An antibody Fv against the chitobiose-specific enzyme IIB

The surface covered by this Fv is a largely helical, methionine-rich patch with charged residues at its margins. It belongs to the N,N'-diacetylchitobiose-specific enzyme IIB component of the PTS, a bacterial sugar uptake system.

Target sequence: MKNIVLCCAAGMSTSMLVQRMQAAAQQKGVEVSIKAVPVAEFKDNLAAADIILLGPQVKYEQAKLQAMADPFGKKVAVIDMMDYGMMKGDAVLDKALKLME

Starting design: VH: EVQLQQSGAELARPGASVKLSCKASGYTFIIDIIQWVKQRPGQGLEWIGAILLGNGQTRYIQNFKGKATLTADKSSSTAYMQLSSLASEDSAVYYCARPDYRRGIFTMAYWGQGTSVTVSS VL: DIVMTQSPASLSMAIGEKVTIRCITSTDVSTVLNWYQQKPGEPPKLLISEASKLVPGVPSRFSSSGYGTDFVFTIENMLSEDVADYYCLQDYSDTYTFGGGTKLEIK

The predicted pose of the binder on its target:
């Protein structure tokens, strides 16, 4: 089972994106755990995550968080602004799975 | 409170270009998506594409690639659609639309009044 | 592009009758399907999002259900103000597609 952690600013749009990613995973028959946490909880979730996805509102944190994740061999990627704004859970999931290969 | 104000009717000759505008007002989000829809007289709805106001990123359905060009002016919260090489089949009403993020609606919830484009020789 | 097959293309109903409109998608769109009403000279109006969620302010006589590729939209007890064109829309993929529409008239 792959663990995908979204680090985003708080908001309703994050929960809808997670729901649509979960639906896409079910359709593909892929076992994933998907959750969203505040950026402040990044360290607490780093060990358990297979990949960390950043919401576009916190893109400015990417370099810092990637440096923290590098010793663990884990990627920190920013969610495409258009995928986020249009709630494209399938696209976000596919990109995450590809980056975890 | 949230409104999309579209530019006025256009009359154009075949082969010309027109540029339509859609000004968003009211509550703004960091991620504002404006979408465009075509409707020919007595016909159904056709999705054209979408633009992110903040950075100008676009998506188009295949049939409109090369026909429609979406741009944005972030400072005025205005999206534009240029239609090129106009032909009679481009005569239509063109709508812009946006989500209602405050109510958790991520599809086209708010619609502009539409802009009529008439292409005649 | 996801092909949307909407049926019937036109429908005549008496006041008080039940209206049923079907939308079939070429690919599984989960619950990511919406229903619009359009009256002459007006822009489309969103009635239902996410297959079954009524937009606030829309009367409860409107409903919809479905998942995947097969969706049904219903008006219980048709009223004269329900005379309009109706469209389904998928917004699951990167590009959106509408159904062909259903013209609803009074019998």
């Amino acid at each position: 089972m792959k663990n995908i952690v979204l680090c985003c600013a708080a908001g309703m749009s994050t929960s809808m994106l997670v729901q649509r990613m979960q639906a896409a995973a079910q359709q593909k028959g892929v076992e994933v755990s998907i959750k969203a946490v505040p950026v402040a909880e990044f360290k607490d979730n780093l060990a358990a995550a297979d990949i960390i996805l950043l919401g576009p509102q916190v893109k400015y944190e990417q370099a810092k968080l990637q440096a923290m994740a590098d010793p663990f061999g884990k990627k920190v990627a920013v969610i495409d602004m258009m995928d986020y704004g249009m709630m494209k859970g399938d696209a976000v999931l596919d990109k995450a799975l590809k980056l975890m290969e | 409170e949230v409104q999309l104000q579209q530019s006025g009717a256009e009359l154009a000759r075949p082969g010309a270009s027109v540029k339509l505008s859609c000004k968003a007002s009211g509550y703004t989000f960091i991620i504002d998506i404006i979408q465009w829809v075509k409707q020919r007289p007595g016909q159904g709805l056709e999705w054209i594409g979408a633009i992110l106001l903040g950075n100008g990123q676009t998506r188009y359905i295949q049939n409109f690639k090369g026909k429609a060009t979406l741009t944005a002016d972030k400072s005025s919260s205005t999206a534009y659609m240029q239609l090129s090489s106009l032909a009679s089949e481009d005569s239509a009403v063109y709508y812009c639309a946006r989500p209602d993020y405050r109510r958790g609606i991520f599809t086209m919830a708010y619609w502009g009044q539409g802009t009529s484009v008439t292409v005649s020789s | 592009d996801i092909v949307m097959t909407q049926s019937p293309a036109s429908l005549s109903m008496a006041i008080g009758e039940k209206v049923t409109i079907r939308c079939i998608t070429s690919t599984d769109v989960s619950t990511v399907l919406n229903w619009y009403q359009q009256k002459p000279g007006e822009p489309p109006k969103l009635l239902i999002s996410e297959a079954s969620k009524l937009v606030p302010g829309v009367p409860s006589r409107f409903s919809s259900s479905g998942y995947g590729t097969d969706f049904v939209f219903t008006i219980e007890n048709m009223l004269s103000e329900d005379v309009a064109d109706y469209y389904c829309l998928q917004d699951y993929s990167d590009t959106y597609t509408f159904g062909g529409g259903t013209k609803l008239e009074i019998k």

Every structure and ranking here came from computational prediction, and none from an experiment. Numbering is sequential along each chain, with no antibody scheme applied. Binder residues carry VH or VL, and all others are the target's. Each mutant was made from, and compared with, the baseline, meaning the best design up to that point.

The first mutant, VH R102V, replaced a CDR-H3 arginine that only grazed M12. It ranked level with the baseline and was not kept. Valine grazed M12 too, so the long, charged side chain had apparently contributed little.

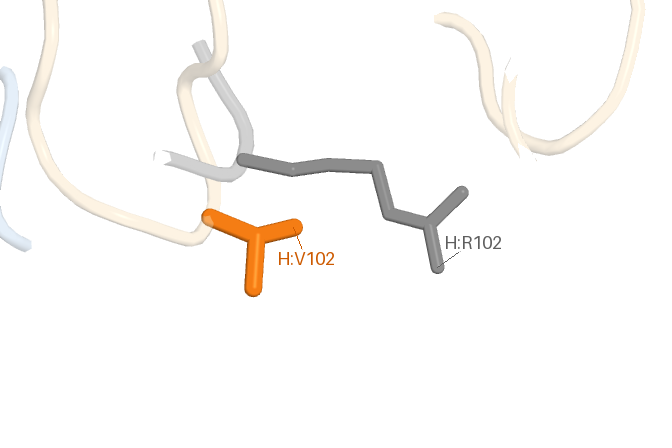
VH R102V, with the old side chain in gray and the new in orange; target residues, blue in these close-ups, are too distant to appear here. The close-ups each come from a single predicted structure, whose polar contacts are dashed; only those that persist from model to model count as bonds in the text.

VH R59S changed a CDR-H2 arginine that lay against M82 and formed a salt bridge with D83. This mutant ranked far lower, and the Fv could no longer be placed confidently on the target. Serine has neither the reach nor the charge of arginine, which suggests that an anchor had been removed.

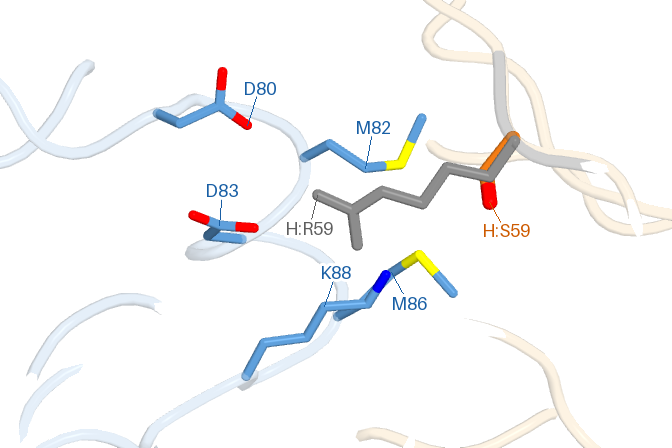
VH R59S, shown with D80, M82, D83, M86 and K88.

VH R103K exchanged another CDR-H3 arginine at the fringe of M12. The ranking held steady, and the baseline stayed. Lysine kept the charge and the marginal contact, while VH I31 lost its packing on G85 at no evident cost.

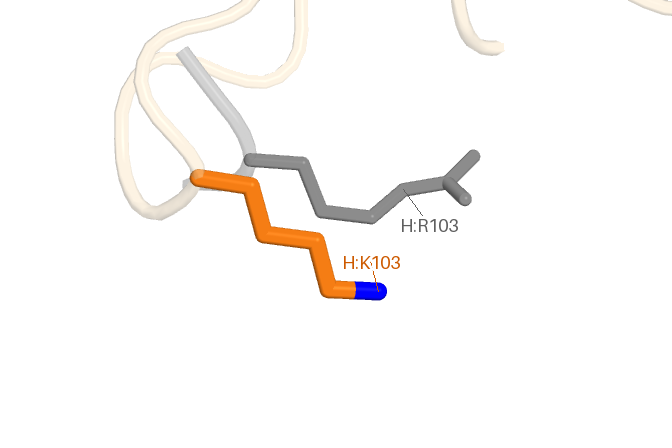
VH R103K, with no target residue near enough to draw.

In CDR-L3, VL Y92N replaced a tyrosine hydrogen-bonded to Q27. It ranked about the same and was set aside. Asparagine merely brushed K88, VH Q57 lost its hydrogen bond to D80, and VL Y96 lost its hold on K88. Those contacts seemed dispensable in this setting.

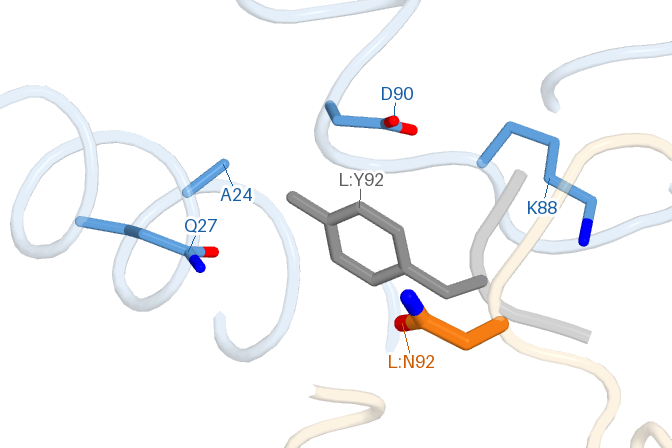
VL Y92N, shown with A24, Q27, K88 and D90.

VL D28H altered a CDR-L1 aspartate that both packed against Q27 and hydrogen-bonded to it. The mutant ranked higher and became the baseline. Histidine made the same contacts, so they do not explain the gain. Removing a negative charge, or offering the glutamine a flat ring, may have helped.

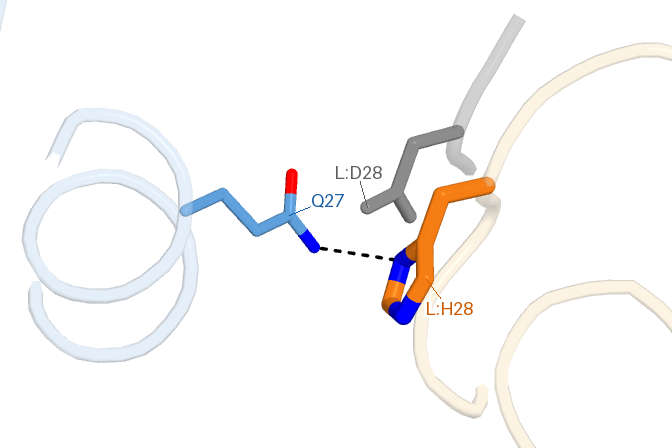
VL D28H beside Q27.

VH Y101V took out a CDR-H3 tyrosine that hydrogen-bonded to the backbone of G85. The design fell far lower in rank. Valine made only a glancing contact with S13. Glycine leaves its backbone accessible to a long polar side chain, and a short hydrocarbon presumably could not exploit that opening.

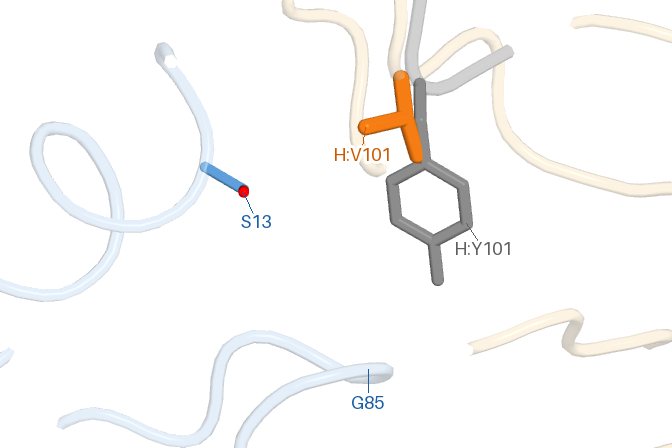
VH Y101V, shown with S13 and G85.

VL S30T enlarged a CDR-L1 serine that only just reached A23 and Q27. There was no real change in rank, and it was not adopted. Threonine settled against both residues, but the hydrogen bond from VL H28 to Q27 and the packing of VH F106 on M12 disappeared, perhaps cancelling the benefit.

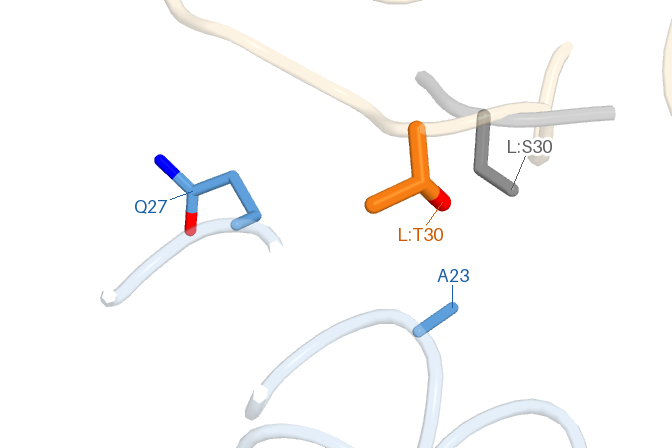
VL S30T against A23 and Q27.

VL Y92I returned to the tyrosine that hydrogen-bonded to Q27, and it ranked lower. Isoleucine hardly touched K88, and VH F106 came away from M12 and S13, although VH I30 picked up contact with target Q57. Since asparagine had been tolerated without the Q27 bond, albeit on an earlier baseline, the likelier problem was a branched, nonpolar side chain in polar surroundings.

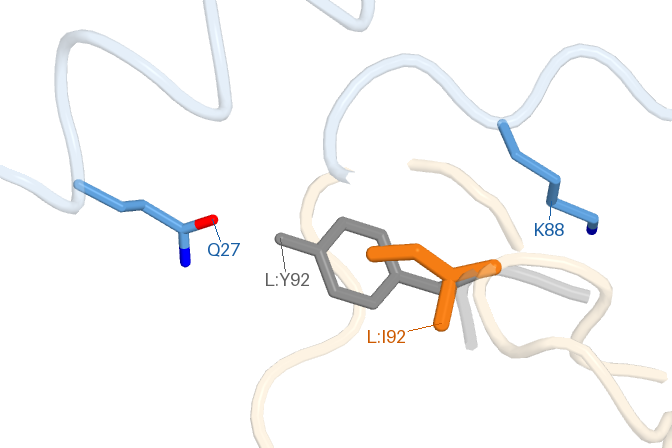
VL Y92I, shown with Q27 and K88.

VH L52V shortened a CDR-H2 leucine resting on M81. It ranked higher and was carried forward alongside VL D28H. Valine packed against both M81 and M82, VH I30 against target Q57, and VH I31 against M81, while VH Q57 gained a hydrogen bond to the M82 backbone. The smaller side chain probably let the neighboring loops seat more closely.

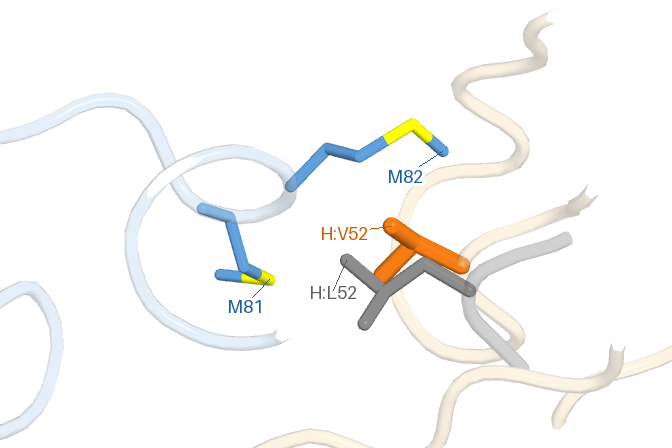
VH L52V against M81 and M82.

VH N55M substituted a CDR-H2 asparagine that also lay on M81. The result ranked lower. Methionine kept that contact, but the interface rearranged around it. VH Q35 packed on M86, and VH R59 gained a salt bridge to D80 while approaching the like-charged K88. Meanwhile VH I30, VH I31 and VH A50 lost contact with target Q57, P56 and M86, respectively. The longer side chain may have disturbed the close fit.

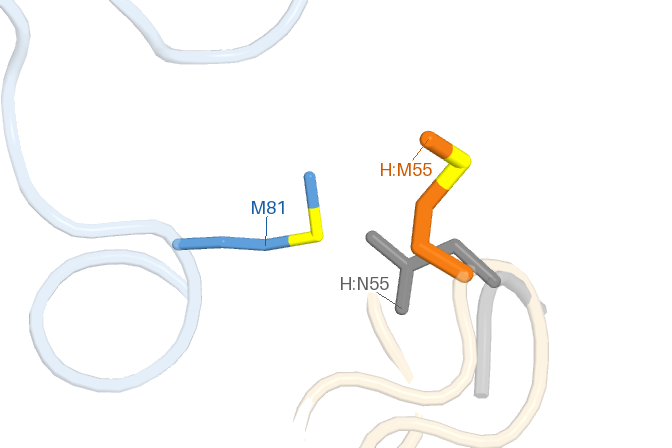
VH N55M beside M81, with the old binder superimposed on the new pose.

VH V52I added one carbon to the valine sitting on M81 and M82, and the mutant ranked lower. Isoleucine still touched both methionines, but VH Q57 lost its bond to the M82 backbone, VH I31 left P56, and VH I33 left M86. With leucine and isoleucine both below valine, size seemed to be the limit here.

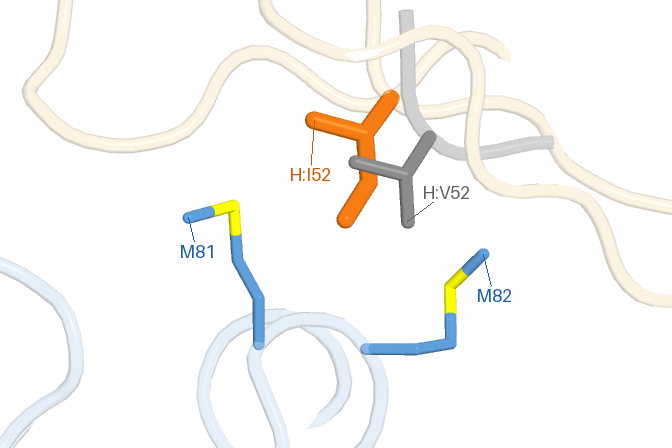
VH V52I against M81 and M82.

VH Q35F put an aromatic ring in place of a glutamine at the very edge of M86. Its rank was essentially unchanged, so the glutamine stayed. Phenylalanine did pack on M86, but that methionine already had several partners and perhaps offered little more to bury.

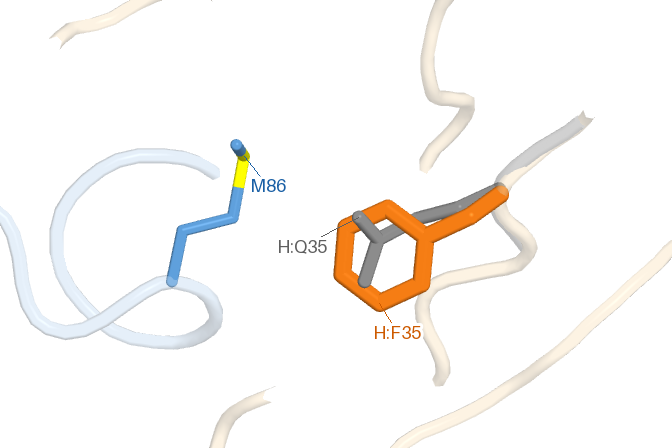
VH Q35F next to M86.

VL S93D changed a CDR-L3 serine whose backbone hydrogen-bonded to K88. This one ranked lower. The backbone bond survived, no salt bridge to the lysine formed, and VH I31 lost contact with P56. The contacts offer little explanation, though another acid may have been unwelcome in a loop already carrying VL D91 and VL D94.

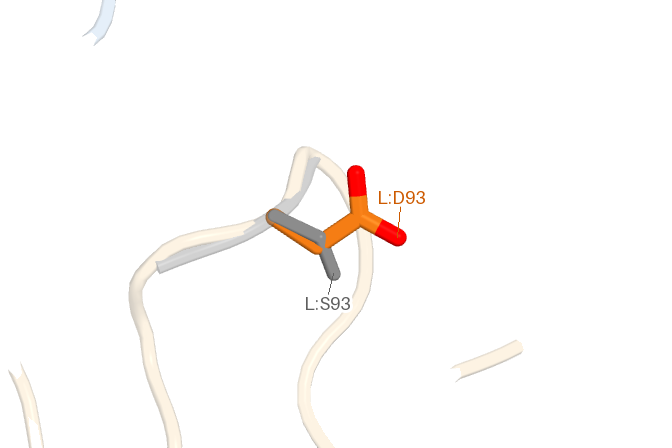
VL S93D, with the old binder superimposed on the new pose and no target residue close enough to draw.

VH A50E replaced a small CDR-H2 residue packed against M86, and it ranked lower. Glutamate lay on M82 instead, and VH Q57 lost its hydrogen bonds to D80 and the M82 backbone. New packing by VH F29 and VH I33 did not compensate. A carboxylate among methionines is costly to desolvate, and its bulk probably hurt as well.

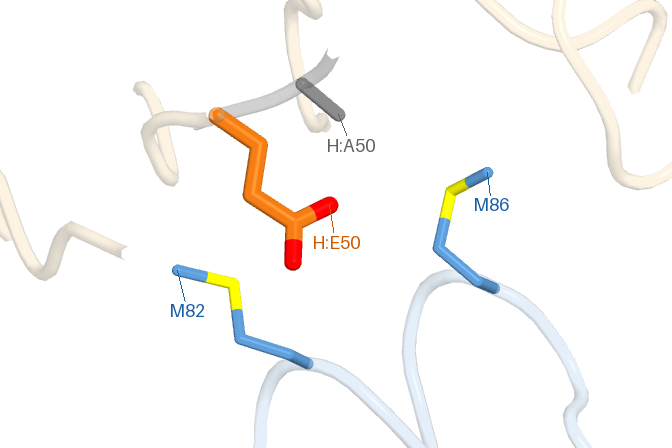
VH A50E, shown with M82 and M86.

VH F29Y added a hydroxyl to a CDR-H1 phenylalanine that skimmed S13. The ranking hardly moved, and the substitution was dropped. Tyrosine skimmed M12 instead, while VH I33 gained contact with M82 and VH F106 lost it with M12. The position appeared peripheral in this pose.

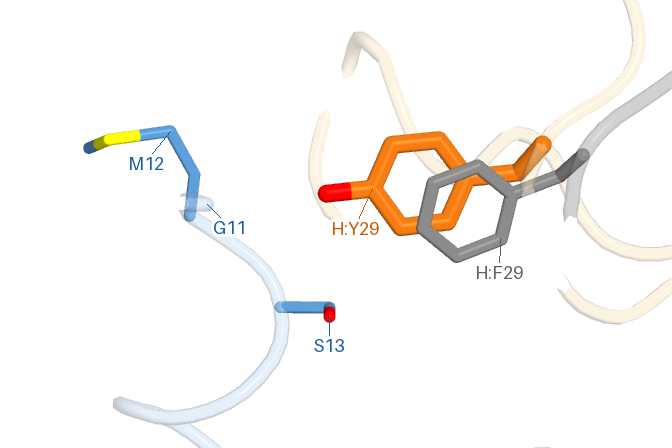
VH F29Y near G11, M12 and S13.

VH I30L swapped the CDR-H1 isoleucine lying on target Q57 for its isomer. Mutant and baseline ranked alike, and isoleucine was retained. Leucine made the same contact, suggesting that the exact branching mattered little.

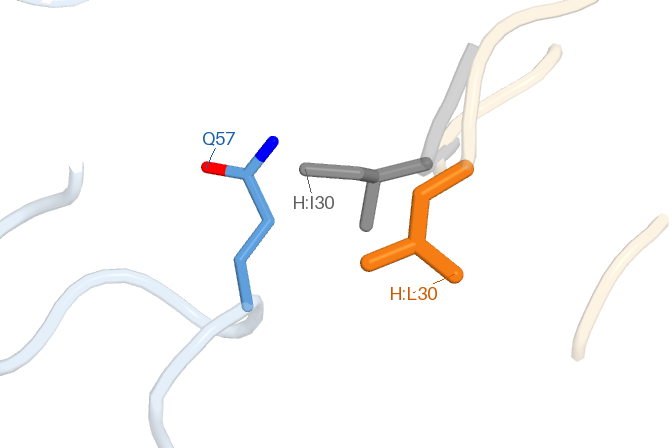
VH I30L against target Q57.

VH R59W revisited the arginine that lay on M82 and paired with D83. It ranked far lower. Tryptophan still covered M82, but the salt bridge was gone and the Fv shifted. VH F29 moved onto G85 and M87, while VH A50, VH V52 and VH Q57 lost contacts with M86, M82 and D80, respectively. Since both a small and a large neutral residue fared badly, the charge pairing was probably what mattered.

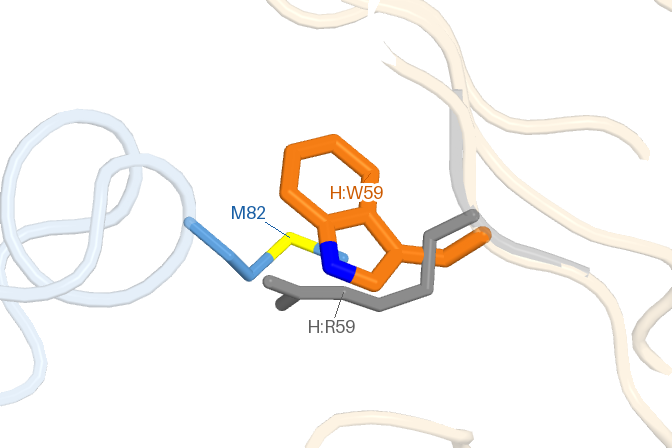
VH R59W beside M82, with the old binder superimposed on the new pose.

VL S30R placed a long, basic side chain where serine had lightly touched A23 and Q27. It ranked higher and became the baseline. Arginine packed along A23, A24 and Q27, hydrogen-bonded to Q27, and formed a salt bridge with D90. VL Y92 traded its bond to Q27 for packing and a hydrogen bond with D90, and VL H28 stopped packing on Q27. Threonine had added packing without benefit, so the extra reach and the charge likely made the difference.

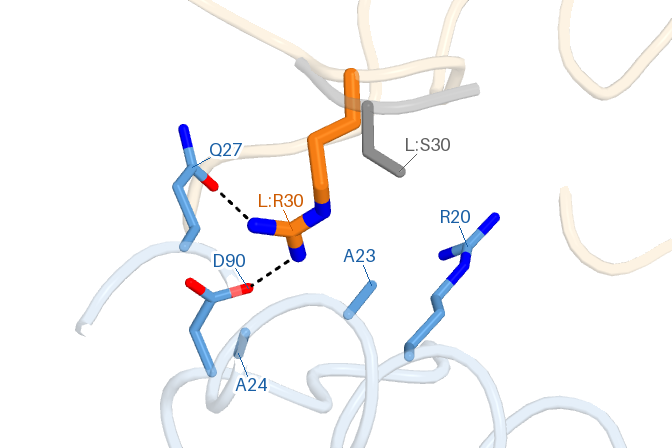
VL S30R, shown with R20, A23, A24, Q27 and D90.

The best design overall combined VL D28H, VH L52V and VL S30R. It ranked far higher than the starting design, and its interface was predicted with confidence.

Final design: VH: EVQLQQSGAELARPGASVKLSCKASGYTFIIDIIQWVKQRPGQGLEWIGAIVLGNGQTRYIQNFKGKATLTADKSSSTAYMQLSSLASEDSAVYYCARPDYRRGIFTMAYWGQGTSVTVSS VL: DIVMTQSPASLSMAIGEKVTIRCITSTHVRTVLNWYQQKPGEPPKLLISEASKLVPGVPSRFSSSGYGTDFVFTIENMLSEDVADYYCLQDYSDTYTFGGGTKLEIK

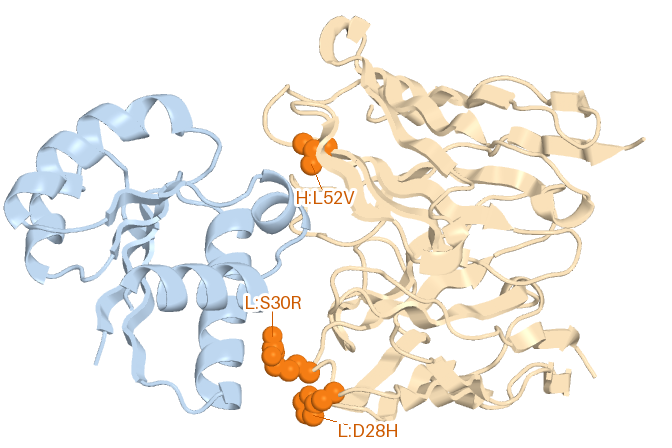
The final complex, with the target in pale blue, the binder in pale orange and the substituted side chains as orange spheres.

For this target, the predictions favor compact, nonpolar side chains over the central methionines: valine at VH 52 on M81 and M82, and alanine at VH 50 on M86. They depend most on arginine at VH 59, paired with D83, and tyrosine at VH 101, reaching the G85 backbone. At the rim they favor histidine at VL 28 beside Q27 and arginine at VL 30, extending to D90. The modelled interface also rests on VH F106 against M12, S13, M16 and M87, VL E50 paired with R20, and CDR-L3 hydrogen bonds to K88, although neither VH F106 nor VL E50 was varied.

The predictions argue against losing either VH anchor, adding bulk at VH 52 or VH 55, placing acids at VH 50 or VL 93, and putting isoleucine at VL 92. Extra packing alone earned nothing, whereas a closer central fit and an arginine long enough to reach a target aspartate did.